# An antibody Fv against an HPt domain-containing protein

The starting design is an antibody Fv that sits against the helices of an HPt domain-containing protein and an adjoining loop, engaging them with both VH and VL. Every structure and every effect on binding described here comes from computational prediction, with nothing measured in the laboratory.

Target: MGVLAQLEVEFDIEIVGDFISHYAIMFENMEPLIIGLSKKERYADNIGDIFRIFHNMKSAAGFLKLDPIIKLAVLCEDIVEEARVLKGPASEEFIDWLLLVSDQFEKYRKDVEDDADFFTVLNPLIIKVPHTLERA

Starting design: VH: EVQLVQSGAEVKKPGESLKISCKGSGYNFTEHSIGWVRQMPGKGLEWMGIIFLKRSRARYSPSFQGQVTISADKSISTAYLQWSSLKASDTAMYYCARLLNFFNFNPDLEYWGQGTLVTVSS VL: QSVLTQPPSVSGAPGQRVTISCTGSSSNIDGFSDVHWYQQLPGTAPKLLIYGNGFRPSGVPDRFSGSKSGTSASLAITGLQSEDEADYYCQSVDSSEQAIVFGGGTKLTVL

This is the structural model for those sequences.
């Protein structure tokens, strides 16, 4: 039984459908926010918005018991929480890492939407969390 | 500006039917859900249920399942709360509310209607 | 009996700090579920005060703060003012019931 079918057995179909559609909307906004972290004047607002996106993903995935999404959202929220106290601009390493994360979340979204039997394997480069968050 | 405007106060007798309304404006009505909250006199807030407007499907708190009907008319951006047969214990303030965040299943109720006082007495 | 337990009342003098607790269980307050807080001034509709455990909507002063730990959440109000006299409600989602739950409410009195 695929991921979507399992969700629809345990959870109300309107809740599941709402999750899928809002997940897609969040990703449409994610990449511009990440790219904008390279500009010092946008950093504070954009990092705050990115934090809220990962926080909301953690909460939603936790409710729906979507373990791979939970684990990625927790990791991302923790890293971005550290970044929130910085003034920016973001390092290229941090921006590149966030773009890999964004791509991984999109793969997870597609796995759910397509009723995949298994979630896409985590890109191993994501495990190597960025060493530096700000540009020197 | 997002606004939720509810229908006026009602005075009813037990056994009568009632349909109260909540009109949304200043946003895309079908992109957001509307929830209903009861507050009995001197009491706290109680969740009644929600309507998912894309498919016009209601979901009720267990305590209110079968007690009320939640519905909507998307053409006039209006949600409804309806009783087929009122009881004296239905005397309360009824609020409609709309979510702040993207995800409707963990709502943070940012926008509230002004409330509709329903009084049911013999 | 409400699913989320709040003290029925708290009080403080102007300028003081007060906290309001919200105690649940692992099915409604855990590491993933958000707790929201509402202020209800006398004779008015509730107003969203804190969302996502500790985020403030636009227009809410920073003397209001929220936190979550274990199966409990807390609302803190510093620099207490007379206009803070209101009822305060916490709210979460119970995962086993897949339903929204409110705390019983706390009446804040400013002395």
């Amino acid at each position: 039984m695929g991921v979507l079918a399992q969700l629809e057995v345990e959870f109300d179909i309107e809740i599941v459908g709402d999750f899928i559609s809002h997940y897609a909307i969040m990703f449409e906004n994610m990449e511009p926010l990440i790219i904008g972290l390279s500009k010092k004047e946008r950093y504070a607002d954009n990092i705050g918005d990115i934090f809220r996106i990962f926080h909301n993903m953690k909460s939603a995935a936790g409710f729906l018991k979507l373990d791979p999404i939970i684990k990625l959202a927790v990791l991302c929220e923790d890293i971005v929480e550290e970044a929130r106290v910085l003034k920016g601009p973001a390092s290229e390493e941090f921006i590149d890492w966030l773009l890999l994360v964004s791509d991984q979340f999109e793969k997870y979204r597609k796995d759910v939407e397509d009723d995949a039997d298994f979630f896409t394997v985590l890109n191993p480069l994501i495990i190597k969390v960025p060493h530096t968050l700000e540009r020197a | 500006e997002v606004q939720l405007v509810q229908s006026g106060a009602e005075v009813k007798k037990p056994g009568e039917s009632l349909k109260i309304s909540c009109k949304g404006s200043g946003y895309n009505f079908t992109e957001h859900s509307i929830g209903w909250v009861r507050q009995m006199p001197g009491k706290g807030l109680e969740w009644m249920g929600i309507i998912f407007l894309k498919r016009s499907r209601a979901r009720y708190s267990p305590s209110f399942q079968g007690q009320v009907t939640i519905s909507a008319d998307k053409s006039i951006s209006t949600a409804y709360l309806q009783w087929s047969s009122l009881k004296a214990s239905d005397t309360a303030m009824y609020y409609c509310a709309r979510l702040l965040n993207f995800f409707n299943f963990n709502p943070d109720l940012e926008y509230w209607g002004q409330g509709t006082l329903v009084t049911v007495s013999s | 009996q409400s699913v989320l337990t709040q003290p029925p009342s708290v009080s403080g003098a102007p300028g003081q700090r007060v906290t309001i607790s919200c105690t649940g269980s692992s099915s409604n307050i855990d590491g993933f579920s958000d707790v929201h807080w509402y202020q209800q001034l006398p004779g008015t509709a509730p107003k969203l005060l804190i969302y996502g455990n500790g985020f403030r909507p636009s227009g809410v002063p920073d003397r209001f703060s929220g936190s979550k730990s274990g199966t409990s959440a807390s609302l803190a109000i510093t620099g207490l003012q007379s206009e803070d006299e209101a009822d305060y409600y916490c709210q979460s989602v119970d995962s086993s019931e897949q339903a929204i739950v409110f705390g019983g409410g706390t009446k804040l009195t400013v002395l």

Numbering runs sequentially along each chain and follows no antibody scheme. Binder residues are marked VH or VL, and unmarked residues belong to the target.

In CDR-H2, VH F52, VH R55, VH R57 and VH R59 gather around the acidic D12 and E14. In CDR-H3, VH F102 lies against H22, VH F103 reaches H22, M26 and N56, and VH F105 covers a hydrophobic patch formed by I15, F19, A60 and F63. VL meets the helical surface from F51 to I70 and also reaches E10 and F11.

## Design 1: VL Q98H

VL Q98, in CDR-L3, hydrogen-bonds to the E10 backbone and rests against F11 and F63. With histidine, the modelled interaction gets much weaker, so the starting design remains the reference, the best design so far. No reliable pose emerges. The shorter, stiffer histidine may be unable to reproduce the amide's hydrogen bond.

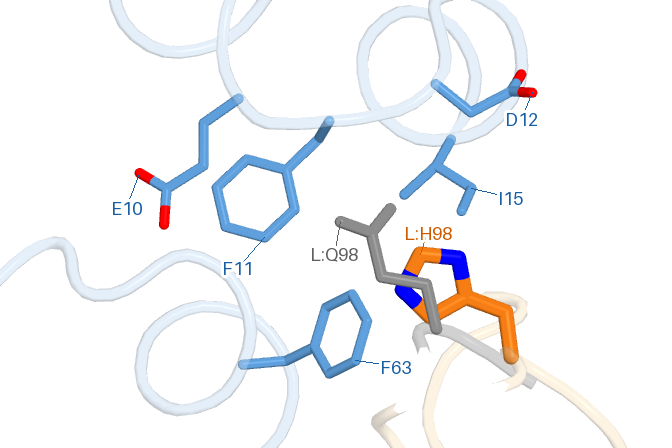
VL Q98H beside E10, F11, D12, I15 and F63, with the old side chain gray, the new one orange and target residues blue. Only one of the repeated predictions is pictured each time, with dashes for its possible hydrogen bonds; only those that persist from model to model count as bonds in the text.

## Design 2: VH N101S

VH N101, in CDR-H3, has no consistent contact with the target. The serine design comes out far ahead in the prediction and becomes the reference.

Serine itself only grazes D18, but its neighbours rearrange. VH F102 leaves H22 to lie against I15 and form a backbone hydrogen bond to D18. VH F103 now covers I15, F19, A60, F63 and L64, the patch initially held by VH F105. The small side chain probably helps by letting the loop settle differently.

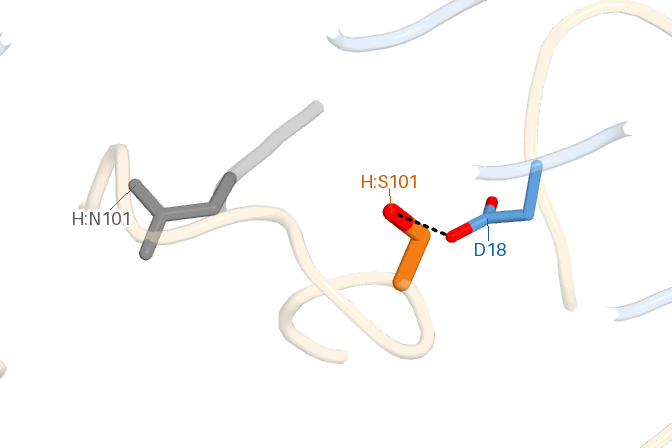
VH N101S near D18, with the old binder overlaid on the new pose.

## Design 3: VH F52D

The ring of VH F52 lies against E14. Predicted affinity decreases sharply with aspartate, and the replacement is dropped. The pose shifts, leaving the aspartate just brushing S21, and salt bridges from CDR-H2 to E14 and D12 are lost. A negative charge is probably unwelcome beside this acidic stretch.

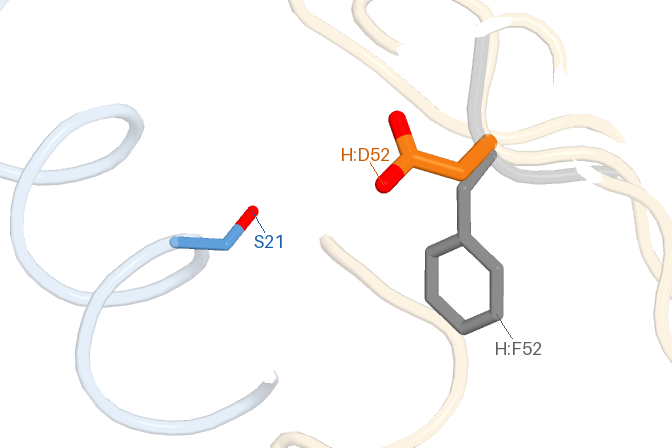
VH F52D near S21, with the old binder overlaid on the new pose.

## Design 4: VH F102Q/F103L and VL Q98E

VH F102 contacts I15, D18 and F63, and VH F103 fills the hydrophobic patch. VL Q98 bonds to the backbone of E10 and D12. The combination badly underperforms in silico and is set aside. Its pose is uncertain. Lost aromatic surface and a new charge near target acids are both plausible causes.

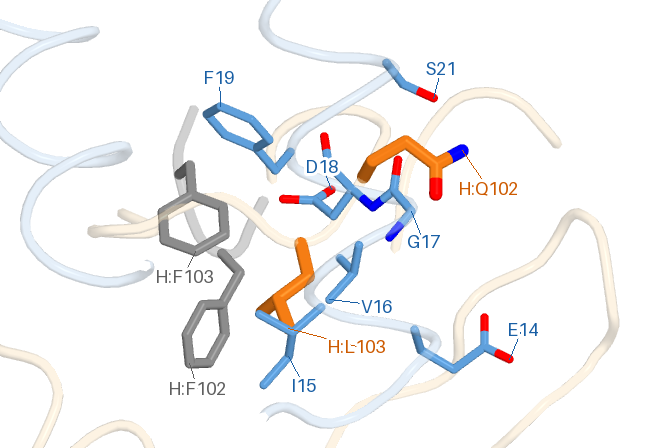
VH F102Q/F103L overlaid on the earlier design's pose, with E14, I15, D18 and F19 among the target residues drawn.

## Design 5: VL V93L

VL V93, in CDR-L3, touches F63. With leucine, predicted affinity increases, and this becomes the reference. The partner is still F63, while VL D34 loses its packing against H55. The longer side chain may fit the ring more snugly, though the contacts do not explain the gain.

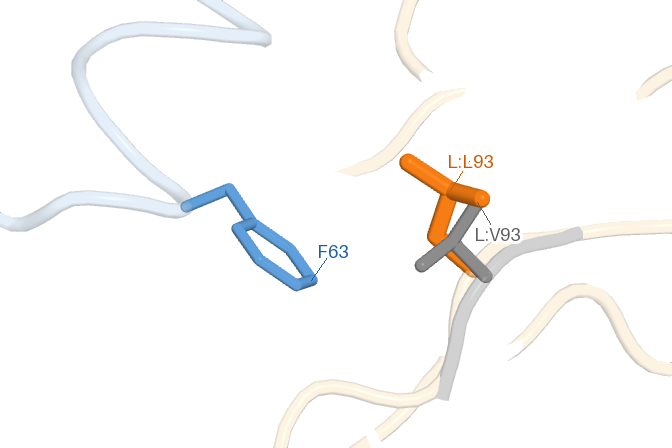
VL V93L beside F63.

## Design 6: VH N104D and VL I29L/F32Y

VH N104 hydrogen-bonds to H22 and touches N56. In CDR-L1, VL I29 makes no regular contact, while VL F32 lies across K58, G62 and I70 with a backbone hydrogen bond to S59. This design falls far behind in the prediction, and the reference stands. Without a dependable pose, the loss cannot be traced to any one replacement.

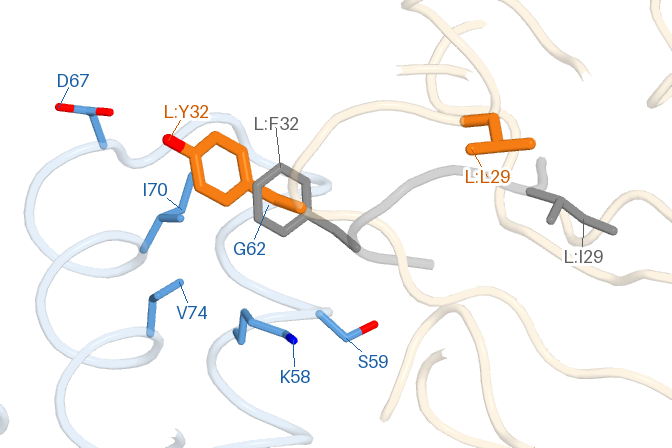
VL I29L/F32Y with K58, S59, G62, D67, I70 and V74.

## Design 7: VH F102V and VL D94I/Q98I

VH F102 engages I15, D18 and F63, VL D94 skims F63, and VL Q98 holds the backbone of E10 and D12. The modelled interaction gets far weaker, and none of the replacements is kept.

In a shifted pose, VH V102 and VL I94 have no stable partner, and VL I98 touches I15. Isoleucine's side chain cannot hydrogen-bond and valine lacks a ring's reach, so either could contribute.

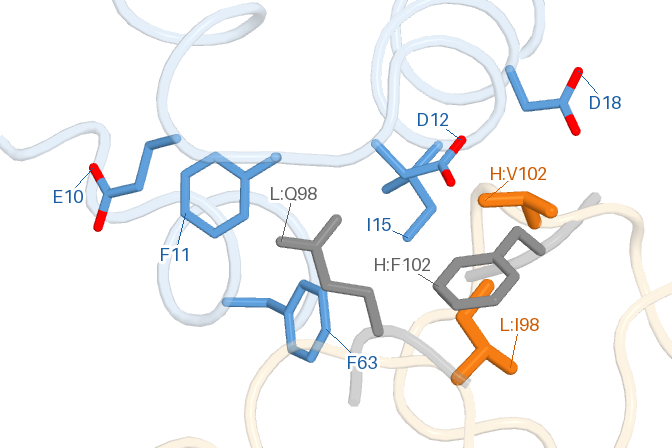
VH F102V and VL Q98I with E10, F11, D12, I15, D18 and F63.

## Design 8: VH R57K/S101K/F103V

VH R57 rests on E14, VH S101 on H22 and VH F103 on the hydrophobic patch. Predicted affinity decreases steeply, leaving the reference unchanged.

VH K57 keeps E14, but the pose moves and VH K101 has no lasting contact. VH V103 ends up at H22, while VH F105 returns to I15, F19 and F63. This suggests that the loop arrangement gained in design 2 is undone.

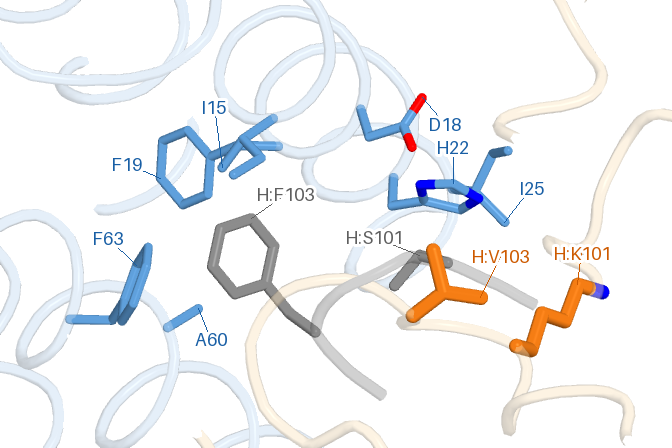
VH S101K/F103V with I15, D18, F19, H22, I25, A60 and F63.

## Design 9: VH S101Y/F102N/F103Y

These adjacent CDR-H3 residues together contact H22, D18 and the hydrophobic patch. The design comes out far behind in the prediction and is discarded.

The pose changes, with VH Y101 on H22 and VH N102 hardly reaching D18. VH Y103 forms a backbone hydrogen bond to D18 but retains only I15 from the patch. Its hydroxyl may suit that nonpolar surface poorly, although the neighbouring replacements could matter as much.

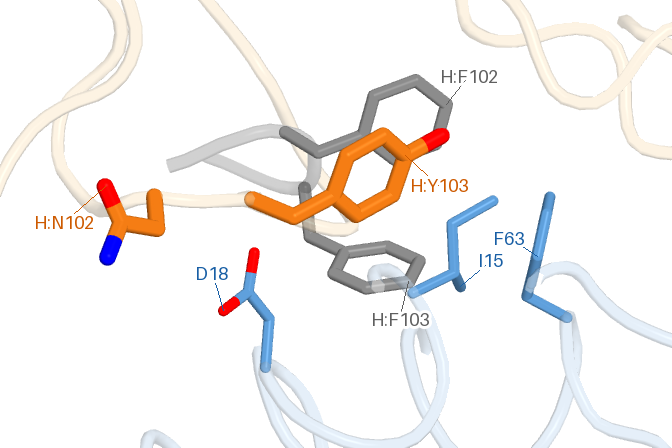
VH F102N/F103Y near I15, D18 and F63, with the old binder overlaid on the new pose.

## Design 10: VH S101L/F103L and VL S33N

VH S101 touches H22, VH F103 occupies the patch, and VL S33 lightly contacts S59. The result underperforms in silico by a wide margin and is not retained.

VH L101 only grazes D18 and H22, and VL N33 finds no consistent partner. VH L103 leaves the patch for a backbone hydrogen bond to H22, as VH F105 takes over I15 and F19. Hydrophobic character alone seems insufficient to preserve the loop's fit.

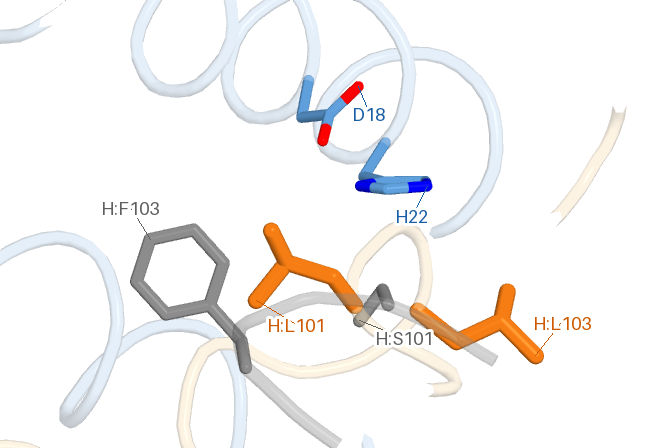
VH S101L/F103L near D18 and H22, with the old binder overlaid on the new pose.

## Design 11: VL Q98F

VL Q98 combines hydrogen bonds to the E10 and D12 backbone with packing against F11 and F63. Phenylalanine makes the modelled interaction much weaker, so glutamine stays.

The ring meets F11 and I15, but the hydrogen bonds vanish, as does the one between VH F102 and D18. Together with design 1, this points to a need for glutamine's particular reach and polar tip.

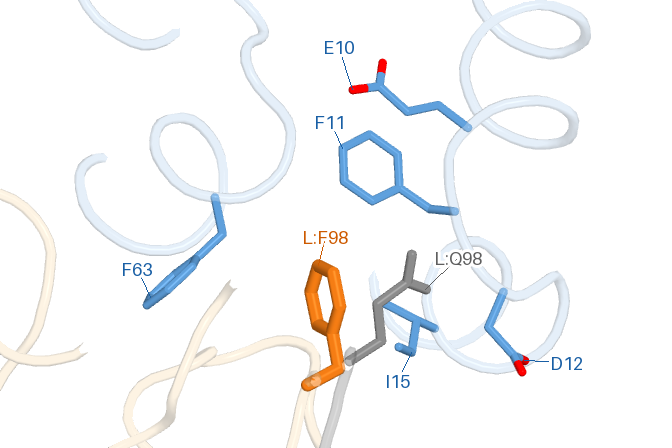
VL Q98F with E10, F11, D12, I15 and F63.

## Design 12: VH R55S/L109S and VL F32Y

VH R55 forms a salt bridge with E14, VH L109 has no regular target contact, and VL F32 covers K58, G62 and I70. This design outperforms the reference in silico, and all three replacements carry forward.

VH S55 hydrogen-bonds to E14, while VH S109 stays out of the interface. VL Y32 keeps the ring's packing but not the backbone bond to S59. These contacts offer no clear source for the improvement.

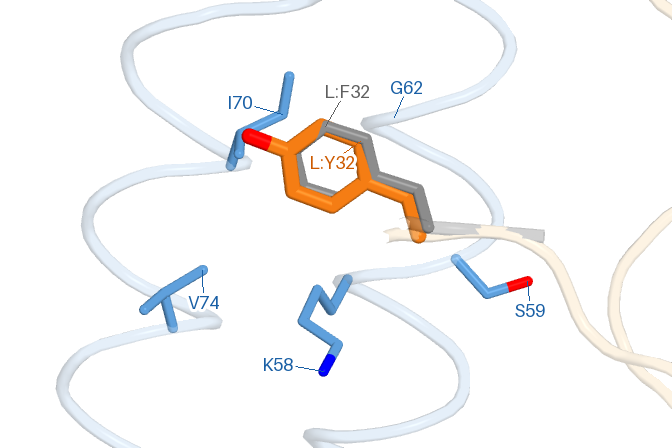
VL F32Y with K58, S59, G62, I70 and V74.

## Design 13: VH F52N/S55N/L100N

VH F52 lies against E14 and D18, and VH S55 bonds to E14. VH L100 holds H22 through packing and a backbone hydrogen bond. Predicted affinity decreases greatly, and the reference is kept.

The asparagines make glancing contact at most, and the pose shifts, taking VH F102 from I15 to R52 and I53. As in design 3, losing the VH F52 ring may unseat the binder, but its effect is not isolated here.

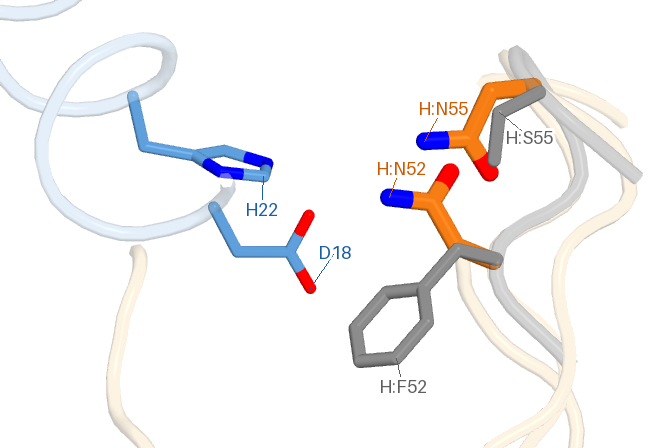
VH F52N/S55N near D18 and H22, with the old binder overlaid on the new pose.

## Design 14: VH L100R/N104D and VL G31P

VH L100 engages H22, VH N104 has no stable contact in this reference, and VL G31 skims K58. The modelled interaction gets stronger, making this the reference.

VH D104 now lies against H22, VH R100 brushes D18 and I25, and VL P31 still skims K58. Backbone hydrogen bonds appear from VH F103 to N56 and from VL G52 to H55. Arginine may complement the nearby acid and proline may stiffen CDR-L1, but the credit belongs to the combination.

VH N104D and VL F32Y have now both been tolerated. That casts suspicion on VL I29L in design 6, although the backgrounds differ.

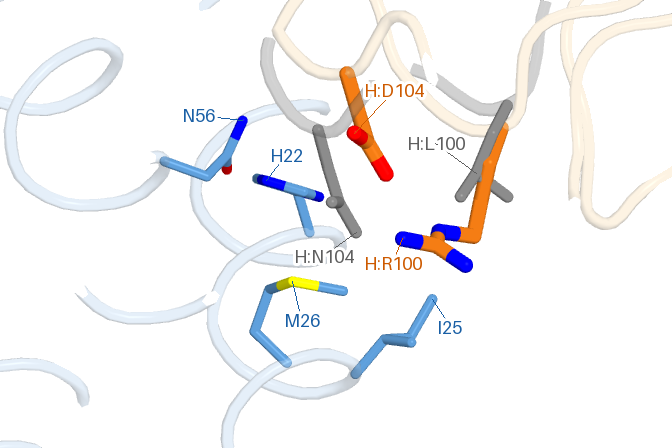
VH L100R/N104D with H22, I25, M26 and N56.

## Design 15: VH R100K/S101N and VL Y32F

VH R100 lightly touches D18 and I25, VH S101 bonds to D18 and rests on H22, and VL Y32 covers K58, G62 and I70. The design comes out behind in the prediction and is dropped.

VL F32 keeps the same partners, while VH K100 has no consistent one. VH N101 contacts D18 and H22 but directs its hydrogen bond to H22. Losing serine's bond to D18 could contribute, in keeping with the preference seen in design 2.

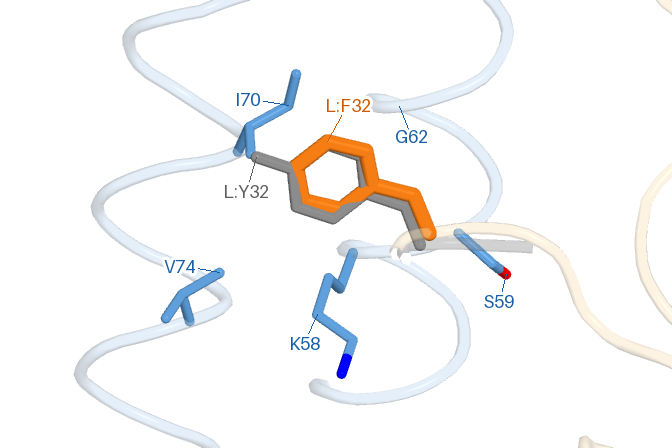
VL Y32F with K58, S59, G62, I70 and V74.

## Design 16: VH D104G and VL Y32D/D34E

VH D104 touches H22, VL Y32 spans K58, G62 and I70, and VL D34 hydrogen-bonds to H55 and S59. Predicted affinity decreases sharply, and the reference holds. No trustworthy pose is available. A missing ring, a looser CDR-H3 and an overlong acidic side chain are all possible causes.

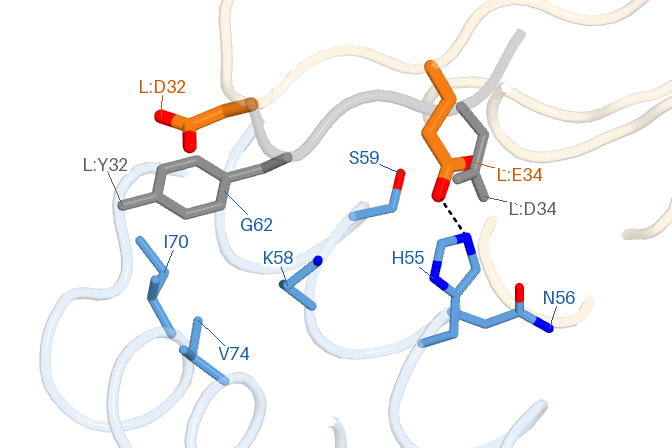
VL Y32D/D34E with H55, N56, K58, S59, G62, I70 and V74.

## The resulting design: VH R55S/L100R/N101S/N104D/L109S and VL G31P/F32Y/V93L

Design 14 is the best overall and stands far ahead of the start in the prediction, with a confidently modelled interface. It accumulates the replacements from designs 2, 5, 12 and 14.

Final design: VH: EVQLVQSGAEVKKPGESLKISCKGSGYNFTEHSIGWVRQMPGKGLEWMGIIFLKSSRARYSPSFQGQVTISADKSISTAYLQWSSLKASDTAMYYCARLRSFFDFNPDSEYWGQGTLVTVSS VL: QSVLTQPPSVSGAPGQRVTISCTGSSSNIDPYSDVHWYQQLPGTAPKLLIYGNGFRPSGVPDRFSGSKSGTSASLAITGLQSEDEADYYCQSLDSSEQAIVFGGGTKLTVL

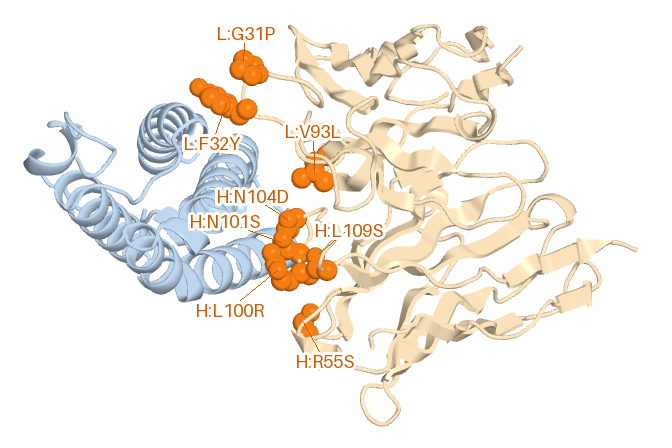
The whole final complex, with the target pale blue, the binder pale orange and side chains that differ from the start as orange spheres.

## What the predictions favor

The predictions favor an aromatic centre, with VH F103 on the patch of I15, F19, A60, F63 and L64, and VH F102 beside it. A small serine at VH 101 appears to permit this arrangement and gives the only large predicted gain from a single replacement. Leucine is preferred to valine at VL 93, against F63.

Along the acidic edge, they favor a phenylalanine at VH 52, supported in the model by VH R57 and VH R59 pairing with E14 and D12. Glutamine at VL 98 supplies hydrogen bonds to the target backbone. Across the interface, the leading designs keep an aromatic ring at VL 32 over K58, G62 and I70, aspartate at VL 34 near H55 and S59, and VL F55 against F51 and R52.

The clearest things to avoid are aspartate at VH 52 and histidine or phenylalanine at VL 98, each of which sharply lowers predicted affinity alone. Bulky residues at VH 101 and replacements of VH F102 or VH F103 appear only in combinations, but all of those fall far behind in the prediction. The modelled target is best served by keeping that serine and both rings together.